Mutating a nanobody against the flagellar chaperone FliS

The starting design is a nanobody that sits against the helices of FliS, a flagellar secretion chaperone from Desulfitobacteriaceae. All structures and outcomes here are computed, and none is measured.

Target sequence: MIAKQYKEAYLESTVFTSSPEKLTLLLYSHLVILIRQAQAGLEEKDLKKSHINIIKAKKLIINFENTLDQTYKIAADLLAMYEYMYRRLTEANLKKDWDILEEILSHARVLRDTWALAAKISKGQNNQLGS

Starting nanobody: QVQLQESGGGLVQAGGSLRLSCAASGRTRGINVMGWFRQAPGKEREFVAAVVLLSGNTYYADSVKGRFTISRDNAKNTVFLQMNSLKPEDTAVYYCAGTQDPLLVRLVEAYSYWGKGTQVTVSS

Here is the predicted structure of the unmutated complex.
Amino acid sequence: MIAKQYKEAYLESTVFTSSPEKLTLLLYSHLVILIRQAQAGLEEKDLKKSHINIIKAKKLIINFENTLDQTYKIAADLLAMYEYMYRRLTEANLKKDWDILEEILSHARVLRDTWALAAKISKGQNNQLGS
Amino acid sequence: QVQLQESGGGLVQAGGSLRLSCAASGRTRGINVMGWFRQAPGKEREFVAAVVLLSGNTYYADSVKGRFTISRDNAKNTVFLQMNSLKPEDTAVYYCAGTQDPLLVRLVEAYSYWGKGTQVTVSS
Repeated sequence: MIAKQYKEAYLESTVFTSSPEKLTLLLYSHLVILIRQAQAGLEEKDLKKSHINIIKAKKLIINFENTLDQTYKIAADLLAMYEYMYRRLTEANLKKDWDILEEILSHARVLRDTWALAAKISKGQNNQLGS
Repeated sequence: QVQLQESGGGLVQAGGSLRLSCAASGRTRGINVMGWFRQAPGKEREFVAAVVLLSGNTYYADSVKGRFTISRDNAKNTVFLQMNSLKPEDTAVYYCAGTQDPLLVRLVEAYSYWGKGTQVTVSS
């Protein structure tokens, strides 16, 4: 029952993006890395490193927005989150604020982990679902 | 640390109404979705309603659509559940819950923060 609920939520979630499932997981994982590298830049007092990685993270978020099919209700929820993350990353860059980066890193990790979990559940039930 | 505090539960006759409130306090910036779950004795906790805080979109269990309305107060980190046309089968402990996950809003396992619950009893 729990796996069925995860599968239903995962299927609903995946119809709103045009990116292949594996690519989407890779891109969320990359977003996590970029934000962590921006934090590392601040810890090392290397503001150029922090800036560059924040810019790359913001560009990746724009790509996520561009792959949404906004006719689906759940895509609007993701768009709002992506827009929030973009704004906070801009603020973190202006203020050189490690705590804002930690907040956005937490959001990126949730997205990655949720996508990874749903993909595993889908694979475990692969070709036998229709029978 | 996030704390969720429910209020507004009680005893009501069938056909009546109640309004539940849930106030979130502490480090609430990580909460993207607030929702309500309920648990009747001997049953599993089930989804009732949720609101995605950034978008304002709402989600409802089929059993409550048209009768229950979830809403939020942007200024106070508070969500409300207006429960109309109450039935005896709505009797349960109602829990406020919060999650960072915007994708799995109906799934109890996705919620990380929970209130203590408030009893709603609907008499015949």

Numbering runs sequentially along each chain, without an antibody scheme. The nanobody's CDR2 loop gathers around target Lys73 and Asp77, with binder Ser55, Asn57 and Tyr59 all hydrogen bonding to the aspartate. CDR3 covers a largely hydrophobic stretch that includes target Leu78, Met81, Leu111 and Trp115. Each trial mutates the working design, the best nanobody so far, and is compared with it.

Trial 1 changes glycine 30 to leucine in CDR1 and valine 52 to asparagine in CDR2. The glycine has no steady partner, and the valine rests against target Asp77. Predicted binding is improved, and both mutations are kept. Leu30 grazes target Glu103, Ser106 and His107, while Asn52 stays against Asp77. An amide may suit that charged neighbour better, but either mutation could be responsible.

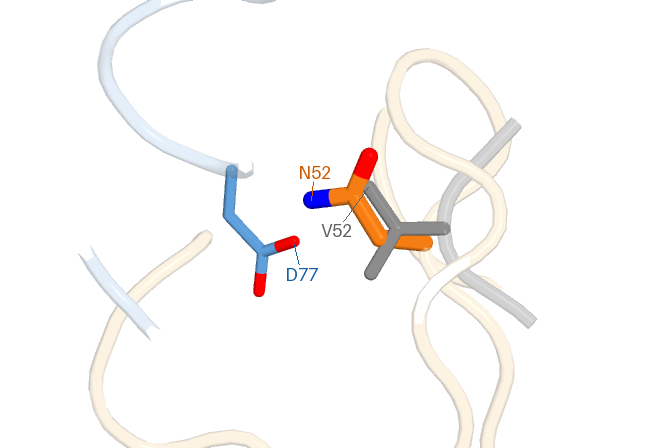
Valine 52 to asparagine beside target Asp77, with the old side chain gray, the new one orange and the target blue. Dashes in these pictures mark polar contacts in a single prediction; some don't hold up in repeat predictions, and the text doesn't count them.

Trial 2 changes leucine 30 to isoleucine and tyrosine 59 to serine. The leucine only brushes FliS, whereas the tyrosine lies against target Lys73 and hydrogen bonds to Asp77. Computed binding goes down sharply, and the pair is dropped. Ile30 still grazes target His107, but Ser59 has no steady contact, so its short reach is the likelier cause.

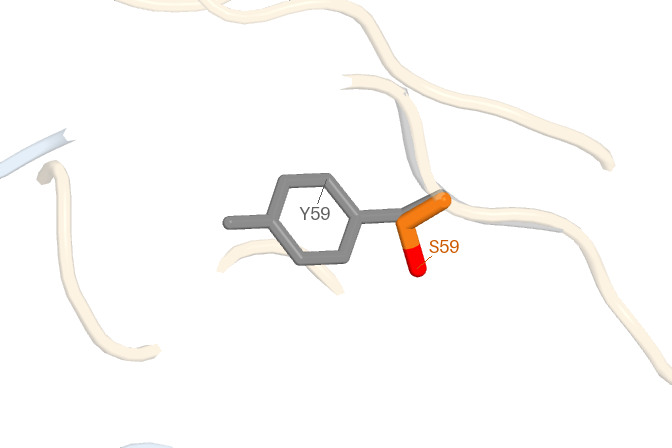
Tyrosine 59 to serine, with the old binder laid onto the new pose and no target residue near enough to draw.

Trial 3 changes arginine 29 to phenylalanine in CDR1 and glutamine 100 to tryptophan in CDR3. The arginine hydrogen bonds to target Tyr84 and touches Glu103, near Arg88. The glutamine hydrogen bonds to target Ser106 and His107 and touches Val110. The variant is predicted to bind far more weakly and is discarded. It cannot be placed reliably on FliS, so contacts cannot explain the loss.

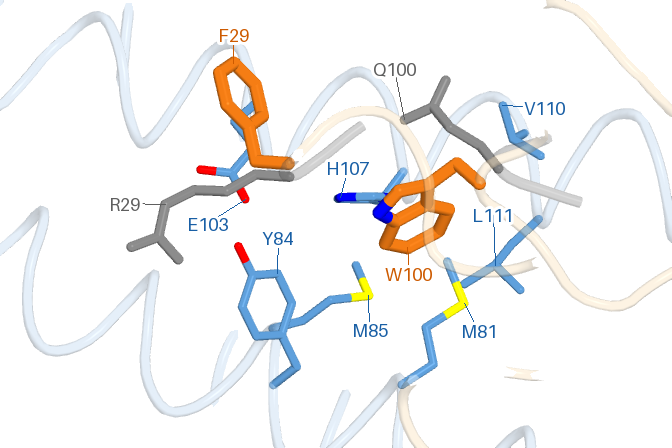
Arginine 29 to phenylalanine and glutamine 100 to tryptophan, overlaid on the earlier pose near target Tyr84, Glu103, His107 and Val110.

Trial 4 changes serine 55 to arginine, replacing a CDR2 hydrogen bond partner of target Asp77. This is predicted to diminish binding greatly, so serine stays. No dependable pose emerges. Although arginine complements aspartate in charge, it may be too large for this spot.

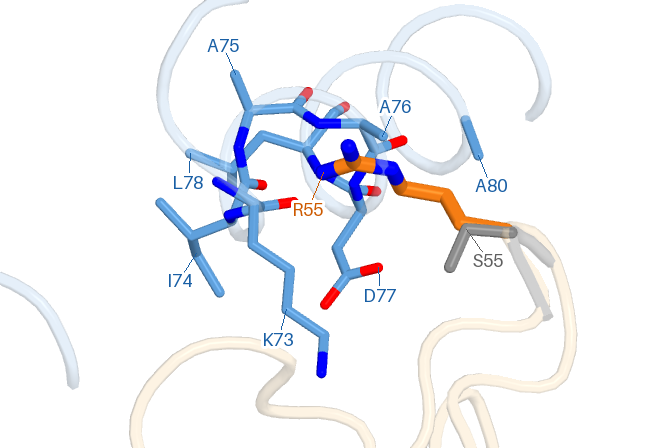
Serine 55 to arginine, overlaid on the earlier pose near target Lys73, Ala76 and Asp77.

Trial 5 changes asparagine 32 to isoleucine in CDR1, where the asparagine hydrogen bonds to target His107. Computed binding goes up, and Ile32 joins the working design. It nestles against target Met81 and His107, while binder Leu54 gains contact with target Tyr84. The polar amide may have been a poor match beside the methionine.

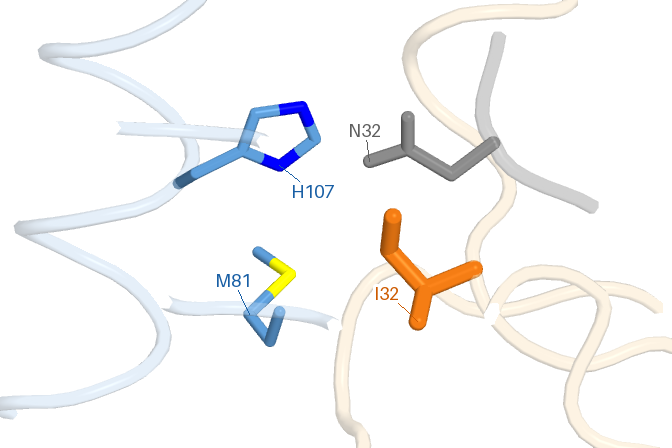
Asparagine 32 to isoleucine, with target Met81 and His107.

Trial 6 changes leucine 54 to serine in CDR2. The leucine covers target Ala80, Met81 and Tyr84. Predicted binding is greatly reduced, and leucine is retained. Ser54 only skims Ala80, and binder Ile32 loses contact with Met81, suggesting that this patch needs a substantial nonpolar partner.

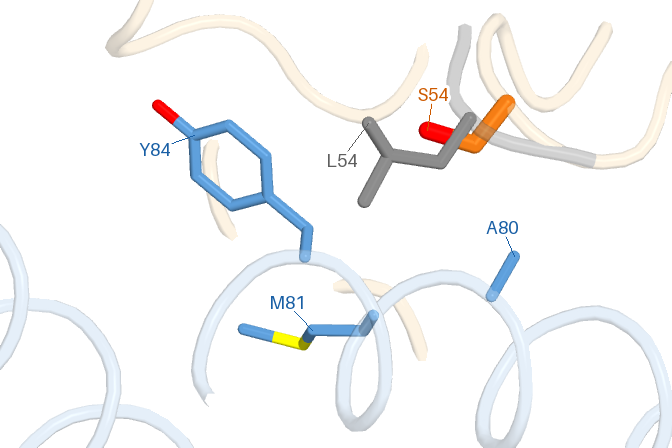
Leucine 54 to serine, with target Ala80, Met81 and Tyr84.

Trial 7 changes arginine 29 to phenylalanine alone. The arginine contacts target Tyr84, Arg88, Glu103 and, through a backbone hydrogen bond, His107. Predicted binding is essentially unchanged, so arginine stays. Phe29 touches only Glu103, and relief from repulsion by Arg88 may offset the lost bonds. This points to the tryptophan as the problem in trial 3, although the working design has since changed.

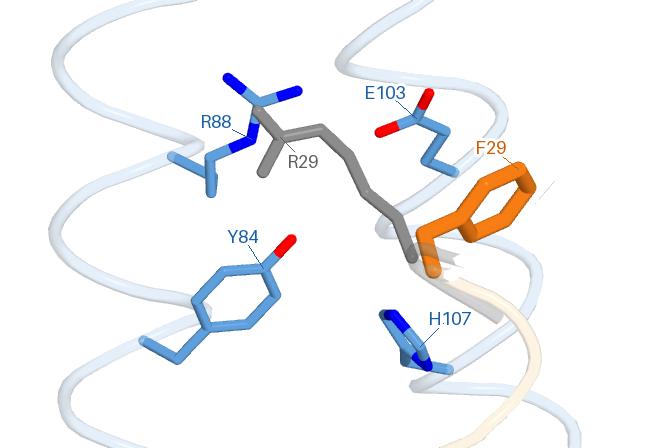
Arginine 29 to phenylalanine, with target Tyr84, Arg88, Glu103 and His107.

Trial 8 changes aspartate 101 to serine in CDR3, where the aspartate hydrogen bonds to target Thr114. The mutation is predicted to boost binding greatly and is carried forward. Ser101 fits against target Val110 and Thr114 without that bond, and binder Gln100 switches to a backbone hydrogen bond with target His107. A small, neutral residue is probably easier to bury on this rather nonpolar surface.

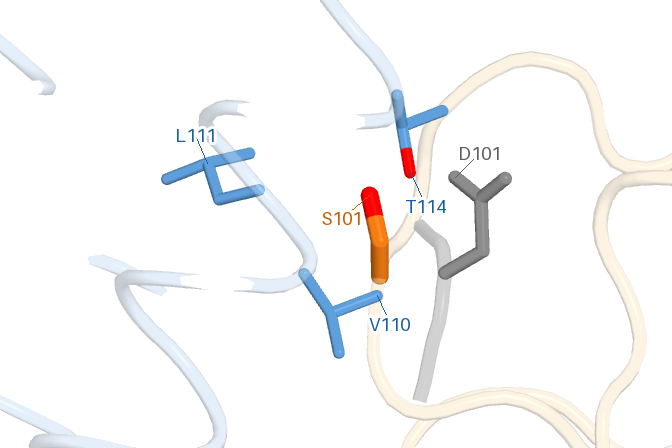
Aspartate 101 to serine, with target Val110, Leu111 and Thr114.

Trial 9 changes leucine 107 to methionine in CDR3. The leucine leans on target Gln5, Tyr6 and Ala9. Computed binding holds about level, and leucine remains. Met107 keeps Tyr6 and reaches target Ile121, apparently an even exchange of contacts.

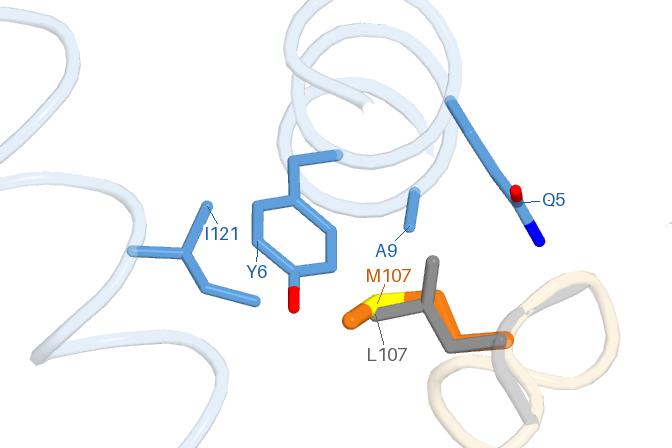
Leucine 107 to methionine, with target Gln5, Tyr6, Ala9 and Ile121.

Trial 10 changes arginine 29 to aspartate, reversing the charge beside target Tyr84, Arg88 and Glu103. The variant is predicted to bind more weakly and is set aside. Asp29 keeps the backbone bond to target His107 but loses Tyr84 and brings negative charge close to Glu103. Since phenylalanine is tolerated here, repulsion is a likelier reason than the lost bond.

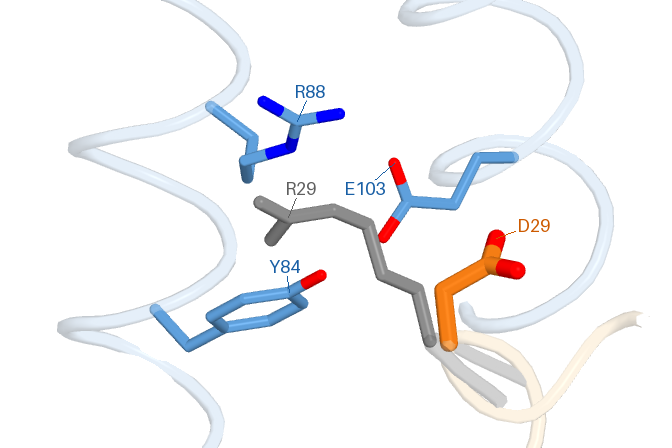
Arginine 29 to aspartate, with target Tyr84, Arg88 and Glu103.

Trial 11 changes serine 101 to asparagine and leucine 107 to phenylalanine. The serine touches target Val110 and Thr114, and the leucine touches target Gln5, Tyr6 and Ala9. Predicted binding is reduced, and neither mutation is kept. Asn101 adds a hydrogen bond to Thr114, Phe107 retains only Tyr6, and binder Arg29 and Gln100 lose their backbone bonds to target His107. Either larger side chain could be shifting the loops.

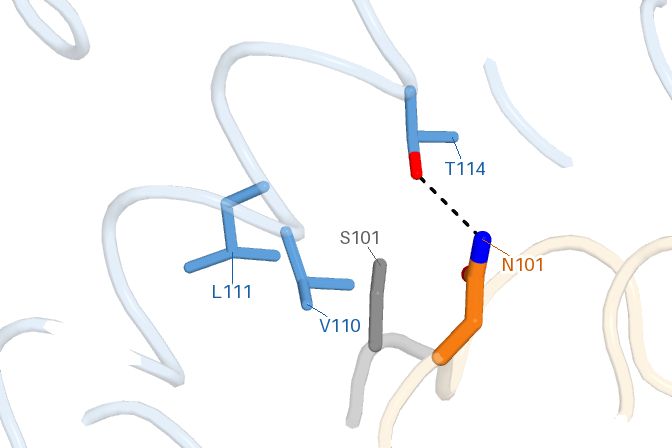
Serine 101 to asparagine, with target Val110, Leu111 and Thr114.

Trial 12 changes tyrosine 59 to leucine, replacing the ring that meets target Lys73 and the hydroxyl that bonds to Asp77. Computed binding goes down, so tyrosine stays. Leu59 merely grazes target Glu12, and binder Asn57 loses its bond to the Lys73 backbone. Like serine, leucine seems unable to supply tyrosine's combination of reach and hydrogen bonding.

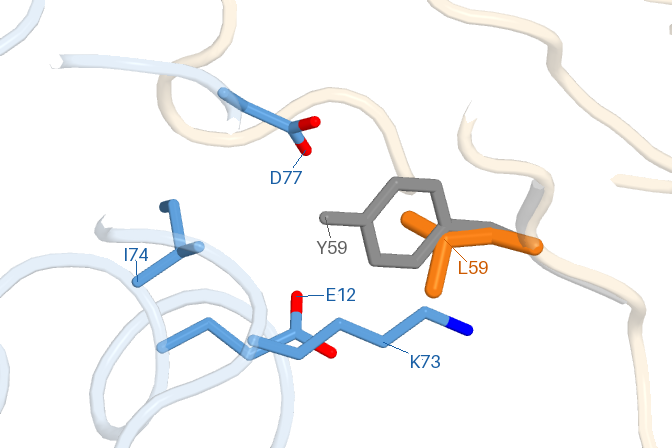
Tyrosine 59 to leucine, with target Glu12, Lys73 and Asp77.

Trial 13 changes isoleucine 32 to leucine, at the contact with target Met81 and His107. Predicted binding is about the same, and isoleucine remains. Leu32 meets the same partners, so the position of the branch appears unimportant.

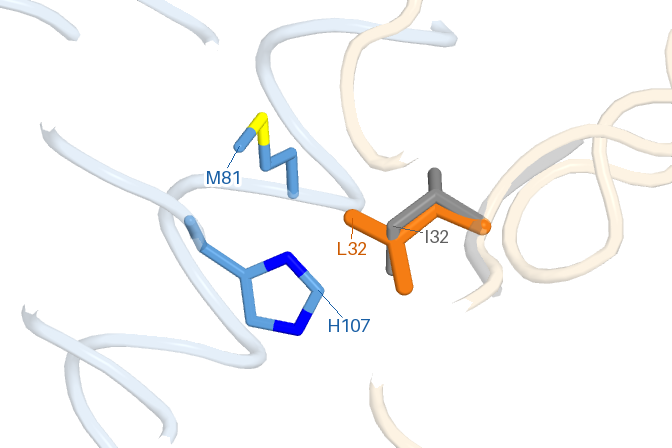
Isoleucine 32 to leucine, with target Met81 and His107.

Trial 14 changes isoleucine 32 to threonine, offering target Met81 and His107 a smaller, more polar neighbour. Computed binding hardly moves, and the working design stands. Thr32 touches both only lightly, suggesting that close packing here is dispensable.

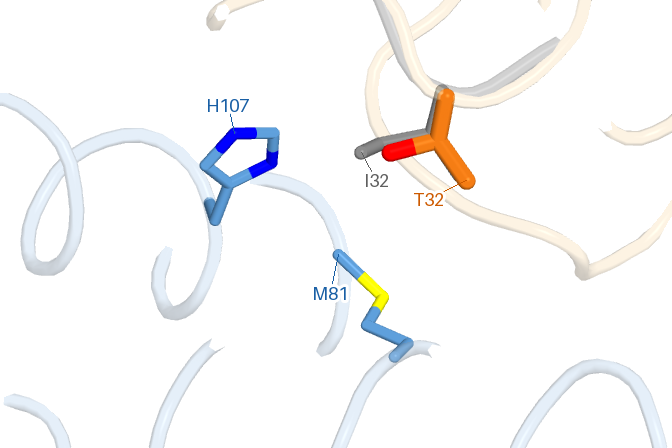
Isoleucine 32 to threonine, with target Met81 and His107.

Trial 15 changes leucine 107 to phenylalanine alone, where the leucine meets target Gln5, Tyr6 and Ala9. With predicted binding roughly unchanged, leucine is retained. Phe107 and binder Leu104 both pick up target Ile121, perhaps compensating for the lost contacts. This implicates Asn101 in trial 11, and suggests that position 101 needs small size as well as neutrality.

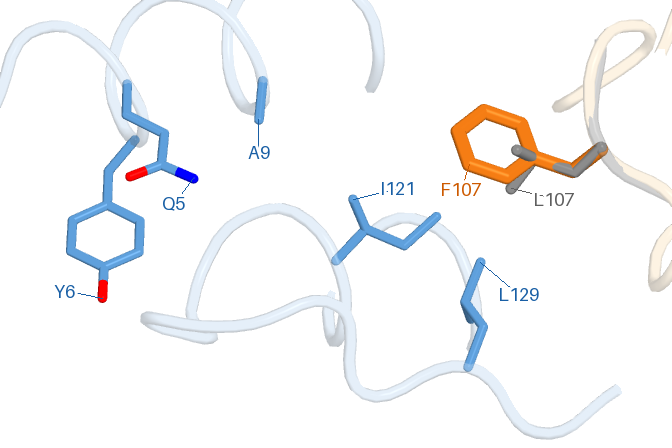
Leucine 107 to phenylalanine, with target Gln5, Tyr6, Ala9 and Ile121.

Trial 16 changes asparagine 57 to glutamate in CDR2 and proline 102 to methionine in CDR3. The asparagine hydrogen bonds to target Asp77 and the Lys73 backbone, while the proline rests on Asp77, Leu78 and Met81. The pair is predicted to diminish binding severely and is dropped. Glu57 loses those bonds and puts an acid beside Asp77, while Met102 keeps the proline's partners. Lost bonds, repulsion or a looser CDR3 could each contribute.

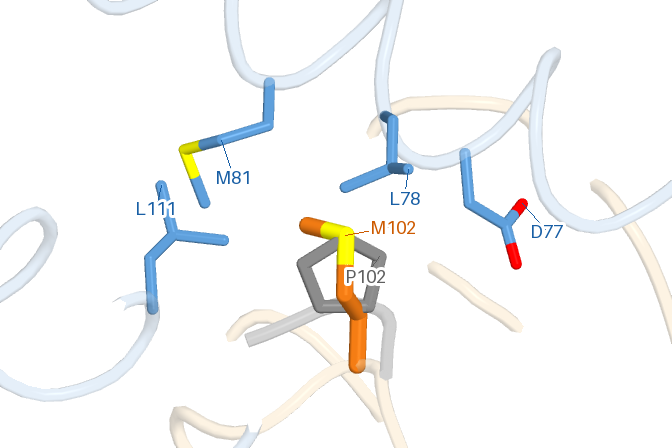
Proline 102 to methionine, with target Asp77, Leu78 and Met81.

Trial 17 changes leucine 103 to phenylalanine in CDR3. The leucine sits among target Ser13, Phe16, Leu78, Leu111, Thr114 and Trp115. There is little change in computed binding, and leucine stays. The ring trades Ser13 and Phe16 for target Tyr28 and Ile74, so this pocket seems to accept either hydrophobic shape.

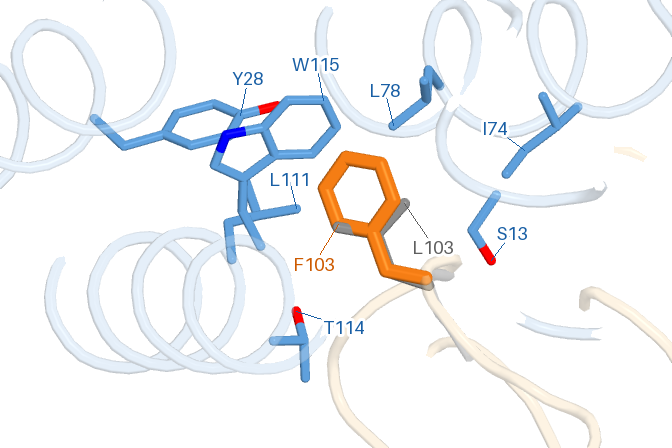
Leucine 103 to phenylalanine, with target Tyr28, Ile74, Leu78 and Trp115.

Trial 18 changes isoleucine 32 to alanine, trimming the side chain that meets target Met81 and His107. Predicted binding is much the same, and isoleucine is kept. Ala32 scarcely reaches either residue. The gain in trial 5 therefore probably owes more to removing asparagine than to adding bulk.

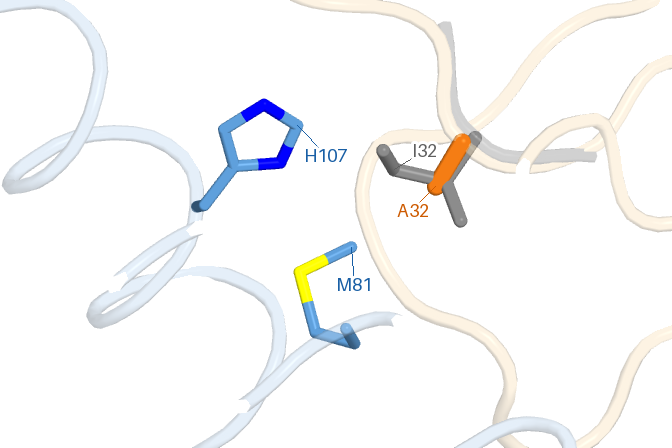
Isoleucine 32 to alanine, with target Met81 and His107.

The best design overall is the one from trial 8, which is predicted to bind far more tightly than the start, with a confidently modelled interface. It carries glycine 30 to leucine, asparagine 32 to isoleucine, valine 52 to asparagine and aspartate 101 to serine.

Final nanobody: QVQLQESGGGLVQAGGSLRLSCAASGRTRLIIVMGWFRQAPGKEREFVAAVNLLSGNTYYADSVKGRFTISRDNAKNTVFLQMNSLKPEDTAVYYCAGTQSPLLVRLVEAYSYWGKGTQVTVSS

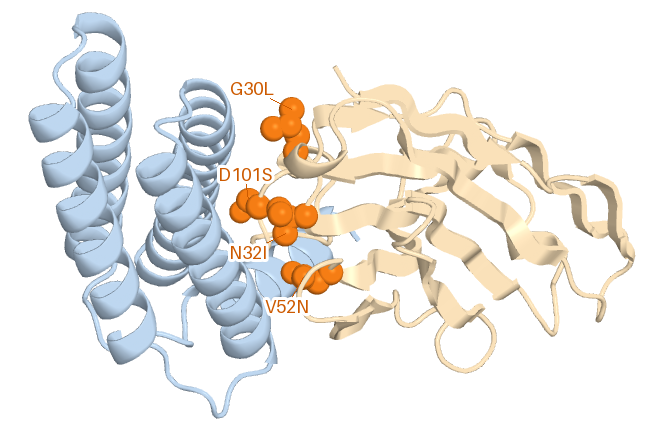
The final complex, with FliS pale blue, the nanobody pale orange and the mutated side chains as orange spheres.

Against FliS, the predictions favor a binder that surrounds target Asp77 with neutral hydrogen bond donors, here Ser55, Asn57 and Tyr59, and covers target Ala80, Met81 and Tyr84 with a nonpolar residue such as Leu54. In CDR3 they favor keeping Gln100 beside target Ser106 and His107, followed by a small, uncharged residue at 101. Binder Pro102 and a large hydrophobic residue at 103 then fill the surface around target Leu78, although the proline is never tested alone.

Binder position 107 accepts several hydrophobic side chains, and position 32 accepts every tested replacement for asparagine. The predictions argue against aspartate at 29 or 101, serine at 54, arginine at 55 and giving up tyrosine at 59. Less directly, from paired mutations, they also disfavor tryptophan at 100, asparagine at 101 and possibly glutamate at 57.